A binder for the glycoside hydrolase family 19 catalytic domain-containing protein faced a mixed surface at this site: a helix bearing nonpolar side chains, flanked by charged and polar groups. Covering such a surface means stripping away water, a cost that the new contacts must repay. Nothing here was made or assayed; all structures and binding effects are predictions.

Target sequence: MELQTFQRATGTSVKLAARWAAPVSLAMSEFGISTPERQAAFLAQIGHESDGFATAQEYASGAAYDTGAKAIALGNTPEADGDGQRYKGRGLIQITGHRNYVLCGMALELDLLEHPELLLEPINAARSAGWYWKNSGCNALADRGDFVGLTRVINGGTNGLADRQSRWKQAKAALGV

Starting binder: MSKIWQKMVKLMDAFFAFRSGKNPNLEDFEKRLKAIENLDGADFAGESEAFRKIVRKLAKKLRKALDRLKKRQ

The starting design had no reliable placement on the target. In the first round, F16Y raised computed binding, and a defined complex emerged. Y16, on binder helix 1, lay against target G75, H98 and R99, hydrogen bonding to H98 and the R99 backbone. The added hydroxyl probably helped fix the ring in this polar corner. This variant became the parent sequence.

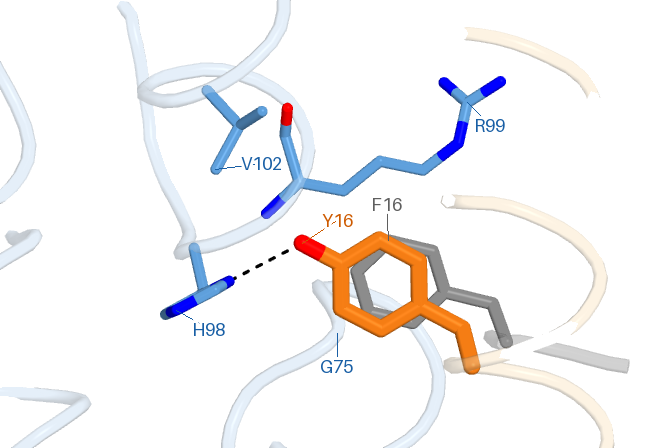
F16Y near target G75, H98 and R99, with the old side chain gray, the new one orange and target residues blue. The close-ups each come from a single predicted structure, whose polar contacts are dashed; the description keeps to bonds found in a majority of the models.

With I54R, computed binding went down sharply. The isoleucine, on binder helix 3, had rested against target M106, E109 and L110, whereas the variant could not be placed reliably. A long, charged side chain presumably suited that snug contact poorly, despite the nearby acid.

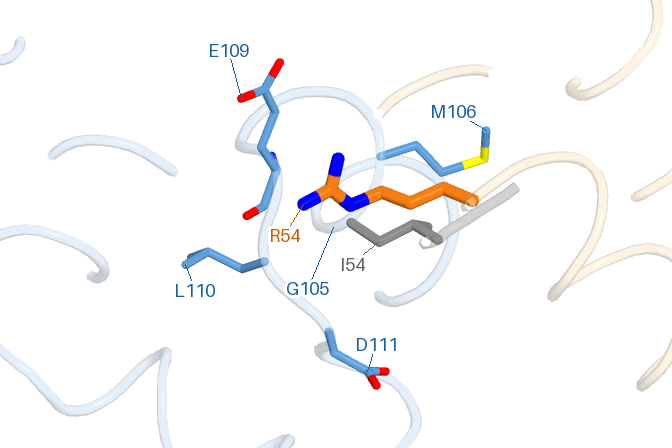
I54R with target M106, E109 and L110.

The predicted effect of M12E was negative. The helix 1 methionine had covered target V102, and glutamate left the pose uncertain, probably because a carboxylate is costly to bury against valine.

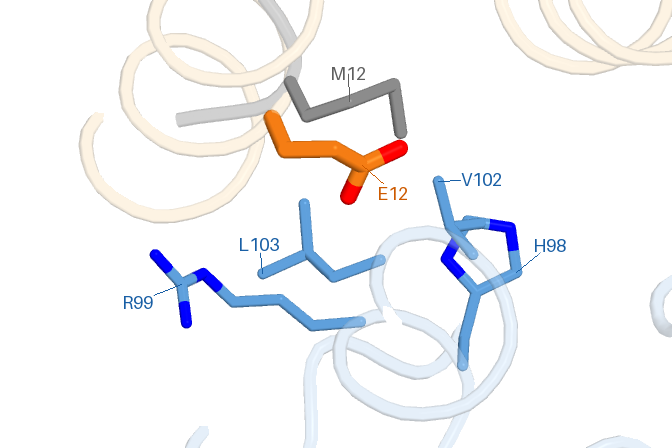
M12E beside target V102.

S48T left computed binding essentially unchanged. In this binder loop, both serine and threonine hydrogen bonded to target E109. Threonine also nestled against it, without evident benefit, so serine stayed.

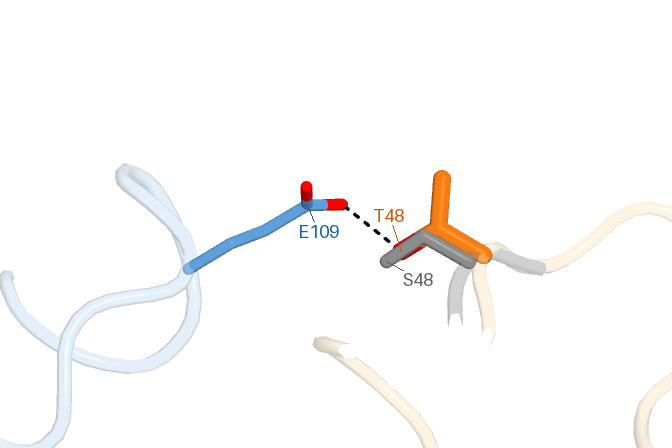
S48T beside target E109.

The predicted effect of V9L was neutral. Valine on helix 1 only grazed target L103, and the longer leucine did the same, so it was not adopted.

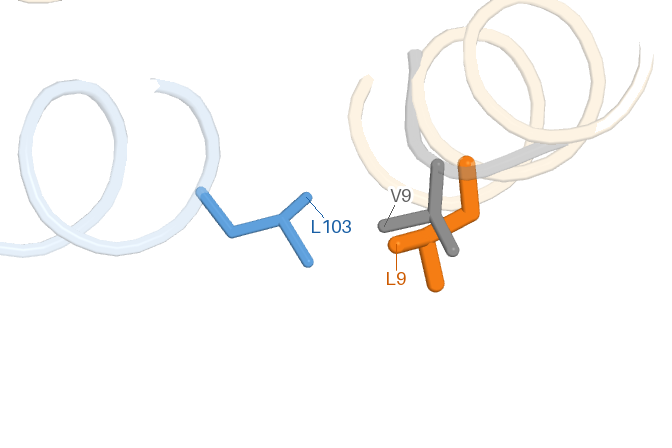
V9L and target L103.

D13L was expected to be a much weaker binder. The helix 1 aspartate had formed a salt bridge with target R99, which leucine cannot supply, and the model no longer settled on a pose.

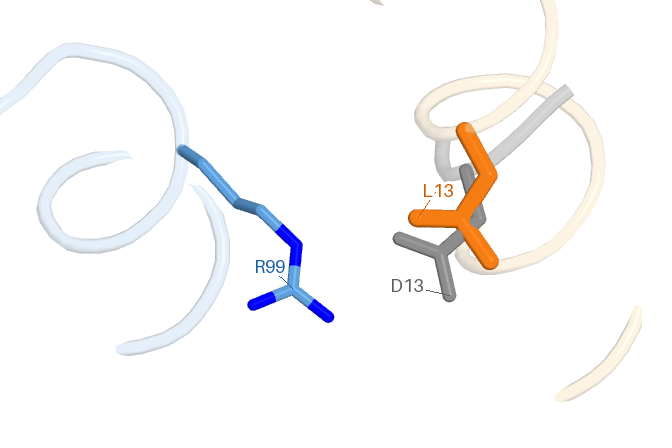
D13L facing target R99.

D13R also sent computed binding far down. It put a positive charge where the partner of target R99 had been, and again no dependable complex formed. Since a neutral and a basic replacement both fared badly, the lost ion pair was the likely common cause.

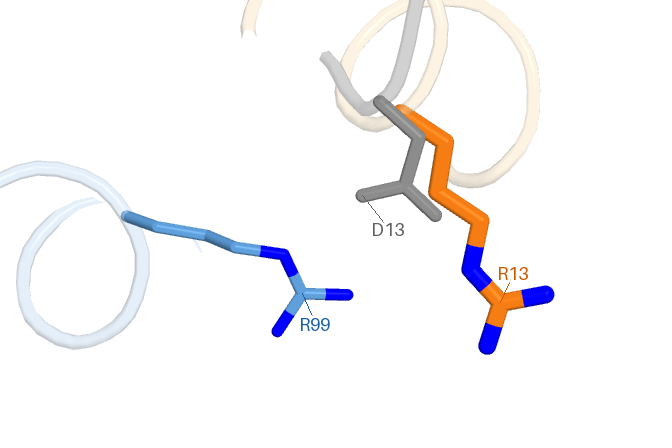
D13R near target R99, with the variant laid onto the parent's pose.

With V9A, computed binding went up greatly. Alanine sat against target L103, which valine had only brushed. Binder M1 also gained contact with target A107, while binder W5 reached target W131 and hydrogen bonded to the L103 backbone. The small side chain may have let helix 1 settle closer, something neither valine nor leucine allowed. The parent sequence now carried Y16 and A9.

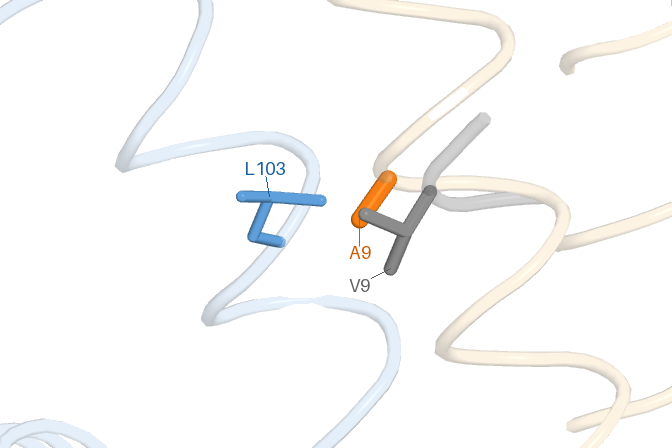
V9A beside target L103.

L58K had a strongly negative predicted effect. The helix 3 leucine had touched target V102 and M106; lysine kept V102 and hydrogen bonded to target H98, but gave up M106. Elsewhere, binder M12, R19 and V55 picked up contacts, while W5 lost target A107 and F51 lost target E109. Those gains apparently could not offset a charge beside the nonpolar patch.

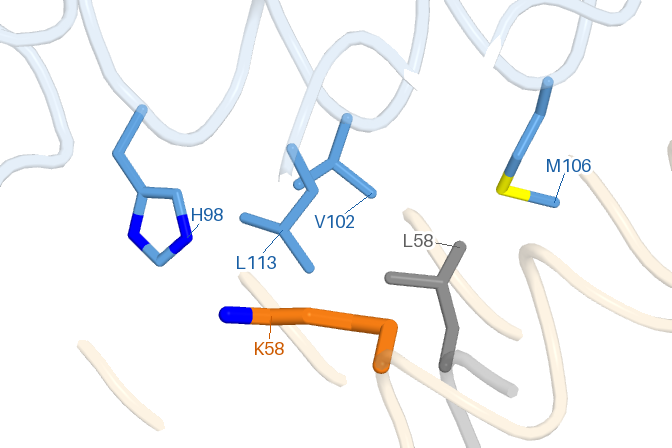
L58K among target H98, V102 and M106.

The next round paired W5S with F51H, and computed binding fell steeply. W5, on helix 1, had spanned target L103, M106, A107 and W131, and F51, on helix 3, had lain over target M106 and E109. With both replaced by smaller, more polar residues, the pose became unreliable. Lost nonpolar surface was a plausible cause, though the substitutions could not be judged separately.

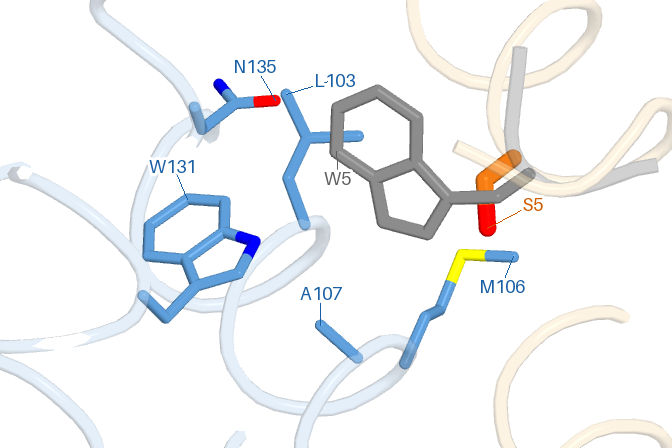
W5S with target L103, M106, A107 and W131.

I54H was expected to bind far more weakly. As with arginine, the isoleucine's fit against target M106, E109 and L110 gave way to an undefined complex, suggesting that a flat, polar ring was also a poor replacement for branched hydrocarbon.

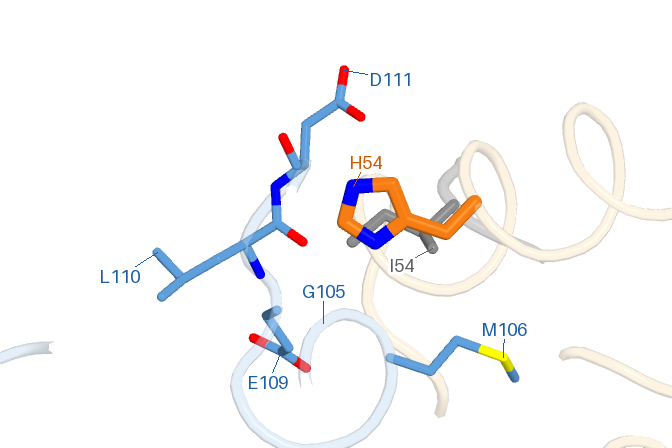
I54H near target M106, E109 and L110.

Together, W5Y and I54N lowered computed binding substantially. Binder Y5 preserved most of the tryptophan's interactions, but hydrogen bonded to target W131 instead of packing against it. Binder N54 traded the isoleucine's packing for a hydrogen bond to the target L110 backbone, and binder F51 lost target E109. Polar bonds seemed a poor exchange for close packing, although neither substitution was isolated.

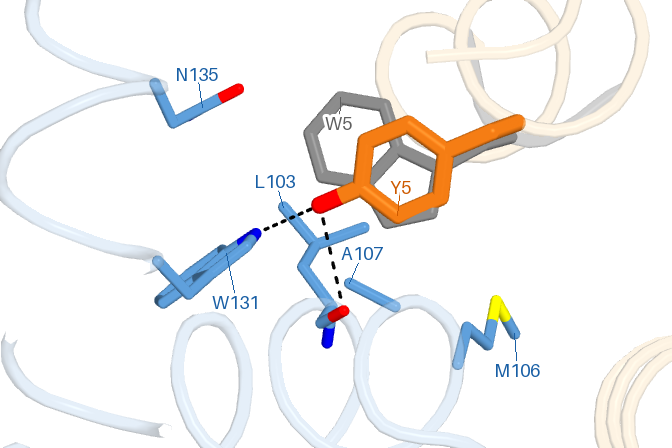
W5Y with target L103, M106, A107 and W131.

For M1W with M12I, the predicted effect was heavily negative. At the binder's N-terminus, tryptophan kept the methionine's contact with target A107 and added W131 and N135, hydrogen bonding to the latter. Binder I12 still touched target V102, while Y16 switched its backbone hydrogen bond from target R99 to G75. These contacts did not explain so large a drop, or show which substitution caused it.

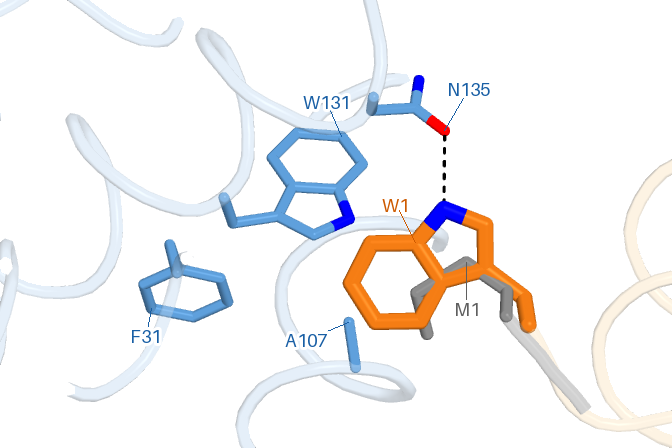
M1W near target A107, W131 and N135.

Combining I54Y and V55I gave what was expected to be a far weaker binder. On helix 3, I54 had been well seated and V55 had just skimmed target M106; the pair of larger side chains left no trustworthy pose. Crowding was possible, and tyrosine was the likelier suspect given the earlier results at 54, but V55I was never tried alone.

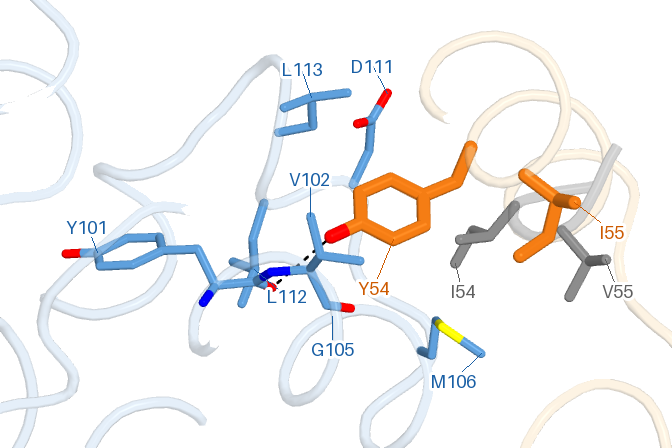
I54Y and V55I with target V102, M106 and D111.

With K22R and R68K, computed binding went up. Neither position, 22 in a binder loop or 68 on helix 3, touched the target consistently before or after, and both kept their positive charge. The contacts offered no explanation, and neither substitution could be credited alone. Both were kept.

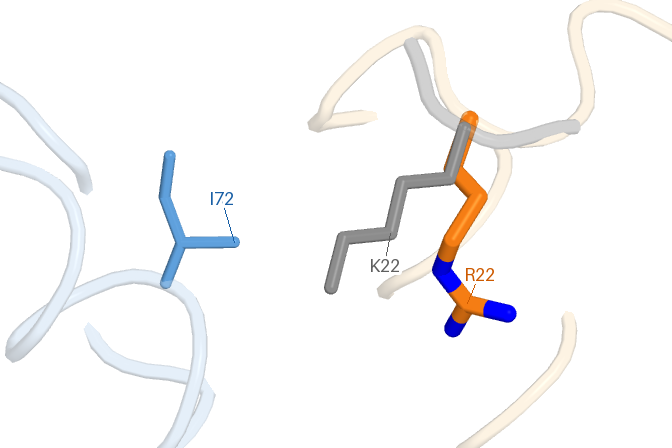
K22R and target I72.

That variant, carrying V9A, F16Y, K22R and R68K, was the best overall. It had a confidently modelled interface and was expected to be a much stronger binder than the starting design.

Final binder: MSKIWQKMAKLMDAFYAFRSGRNPNLEDFEKRLKAIENLDGADFAGESEAFRKIVRKLAKKLRKALDKLKKRQ

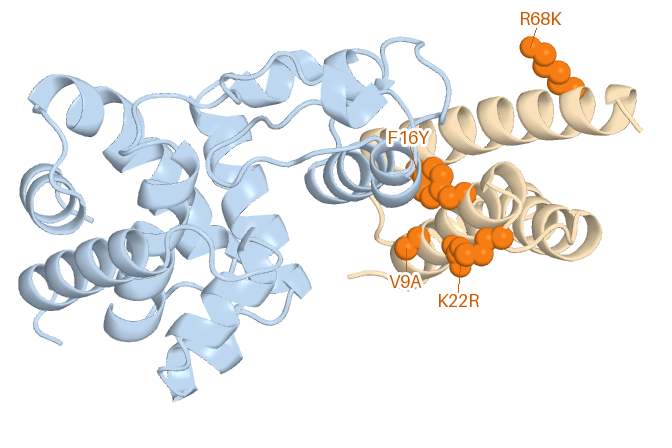
The final complex, with the target pale blue, the binder pale orange and side chains that differ from the start as orange spheres.

The predictions favored covering the target's V102, L103, M106, A107 and W131 with closely fitting nonpolar side chains. Helix 1 supplied M1, the broad ring of W5, M8, a small alanine at 9 and M12. Helix 3 added F51 and I54 over target M106 and E109, with the branched isoleucine also reaching L110.

Around that patch, the models favored matched polar partners: tyrosine at binder 16 for target H98 and the R99 backbone, an acid at 13 for R99, and serine or threonine at 48 for target E109. Binder R19 hydrogen bonded to the target G75 and N76 backbone, and binder K57 and K61 paired with target D111 and E114, though these three positions were never varied.

The predictions argued against an acid at binder 12, lysine at 58, charged or polar replacements at 54, anything larger than alanine among the residues tried at 9, and loss of the acid at 13. Extra hydrogen bonds were not enough to raise computed binding when nonpolar packing was given up.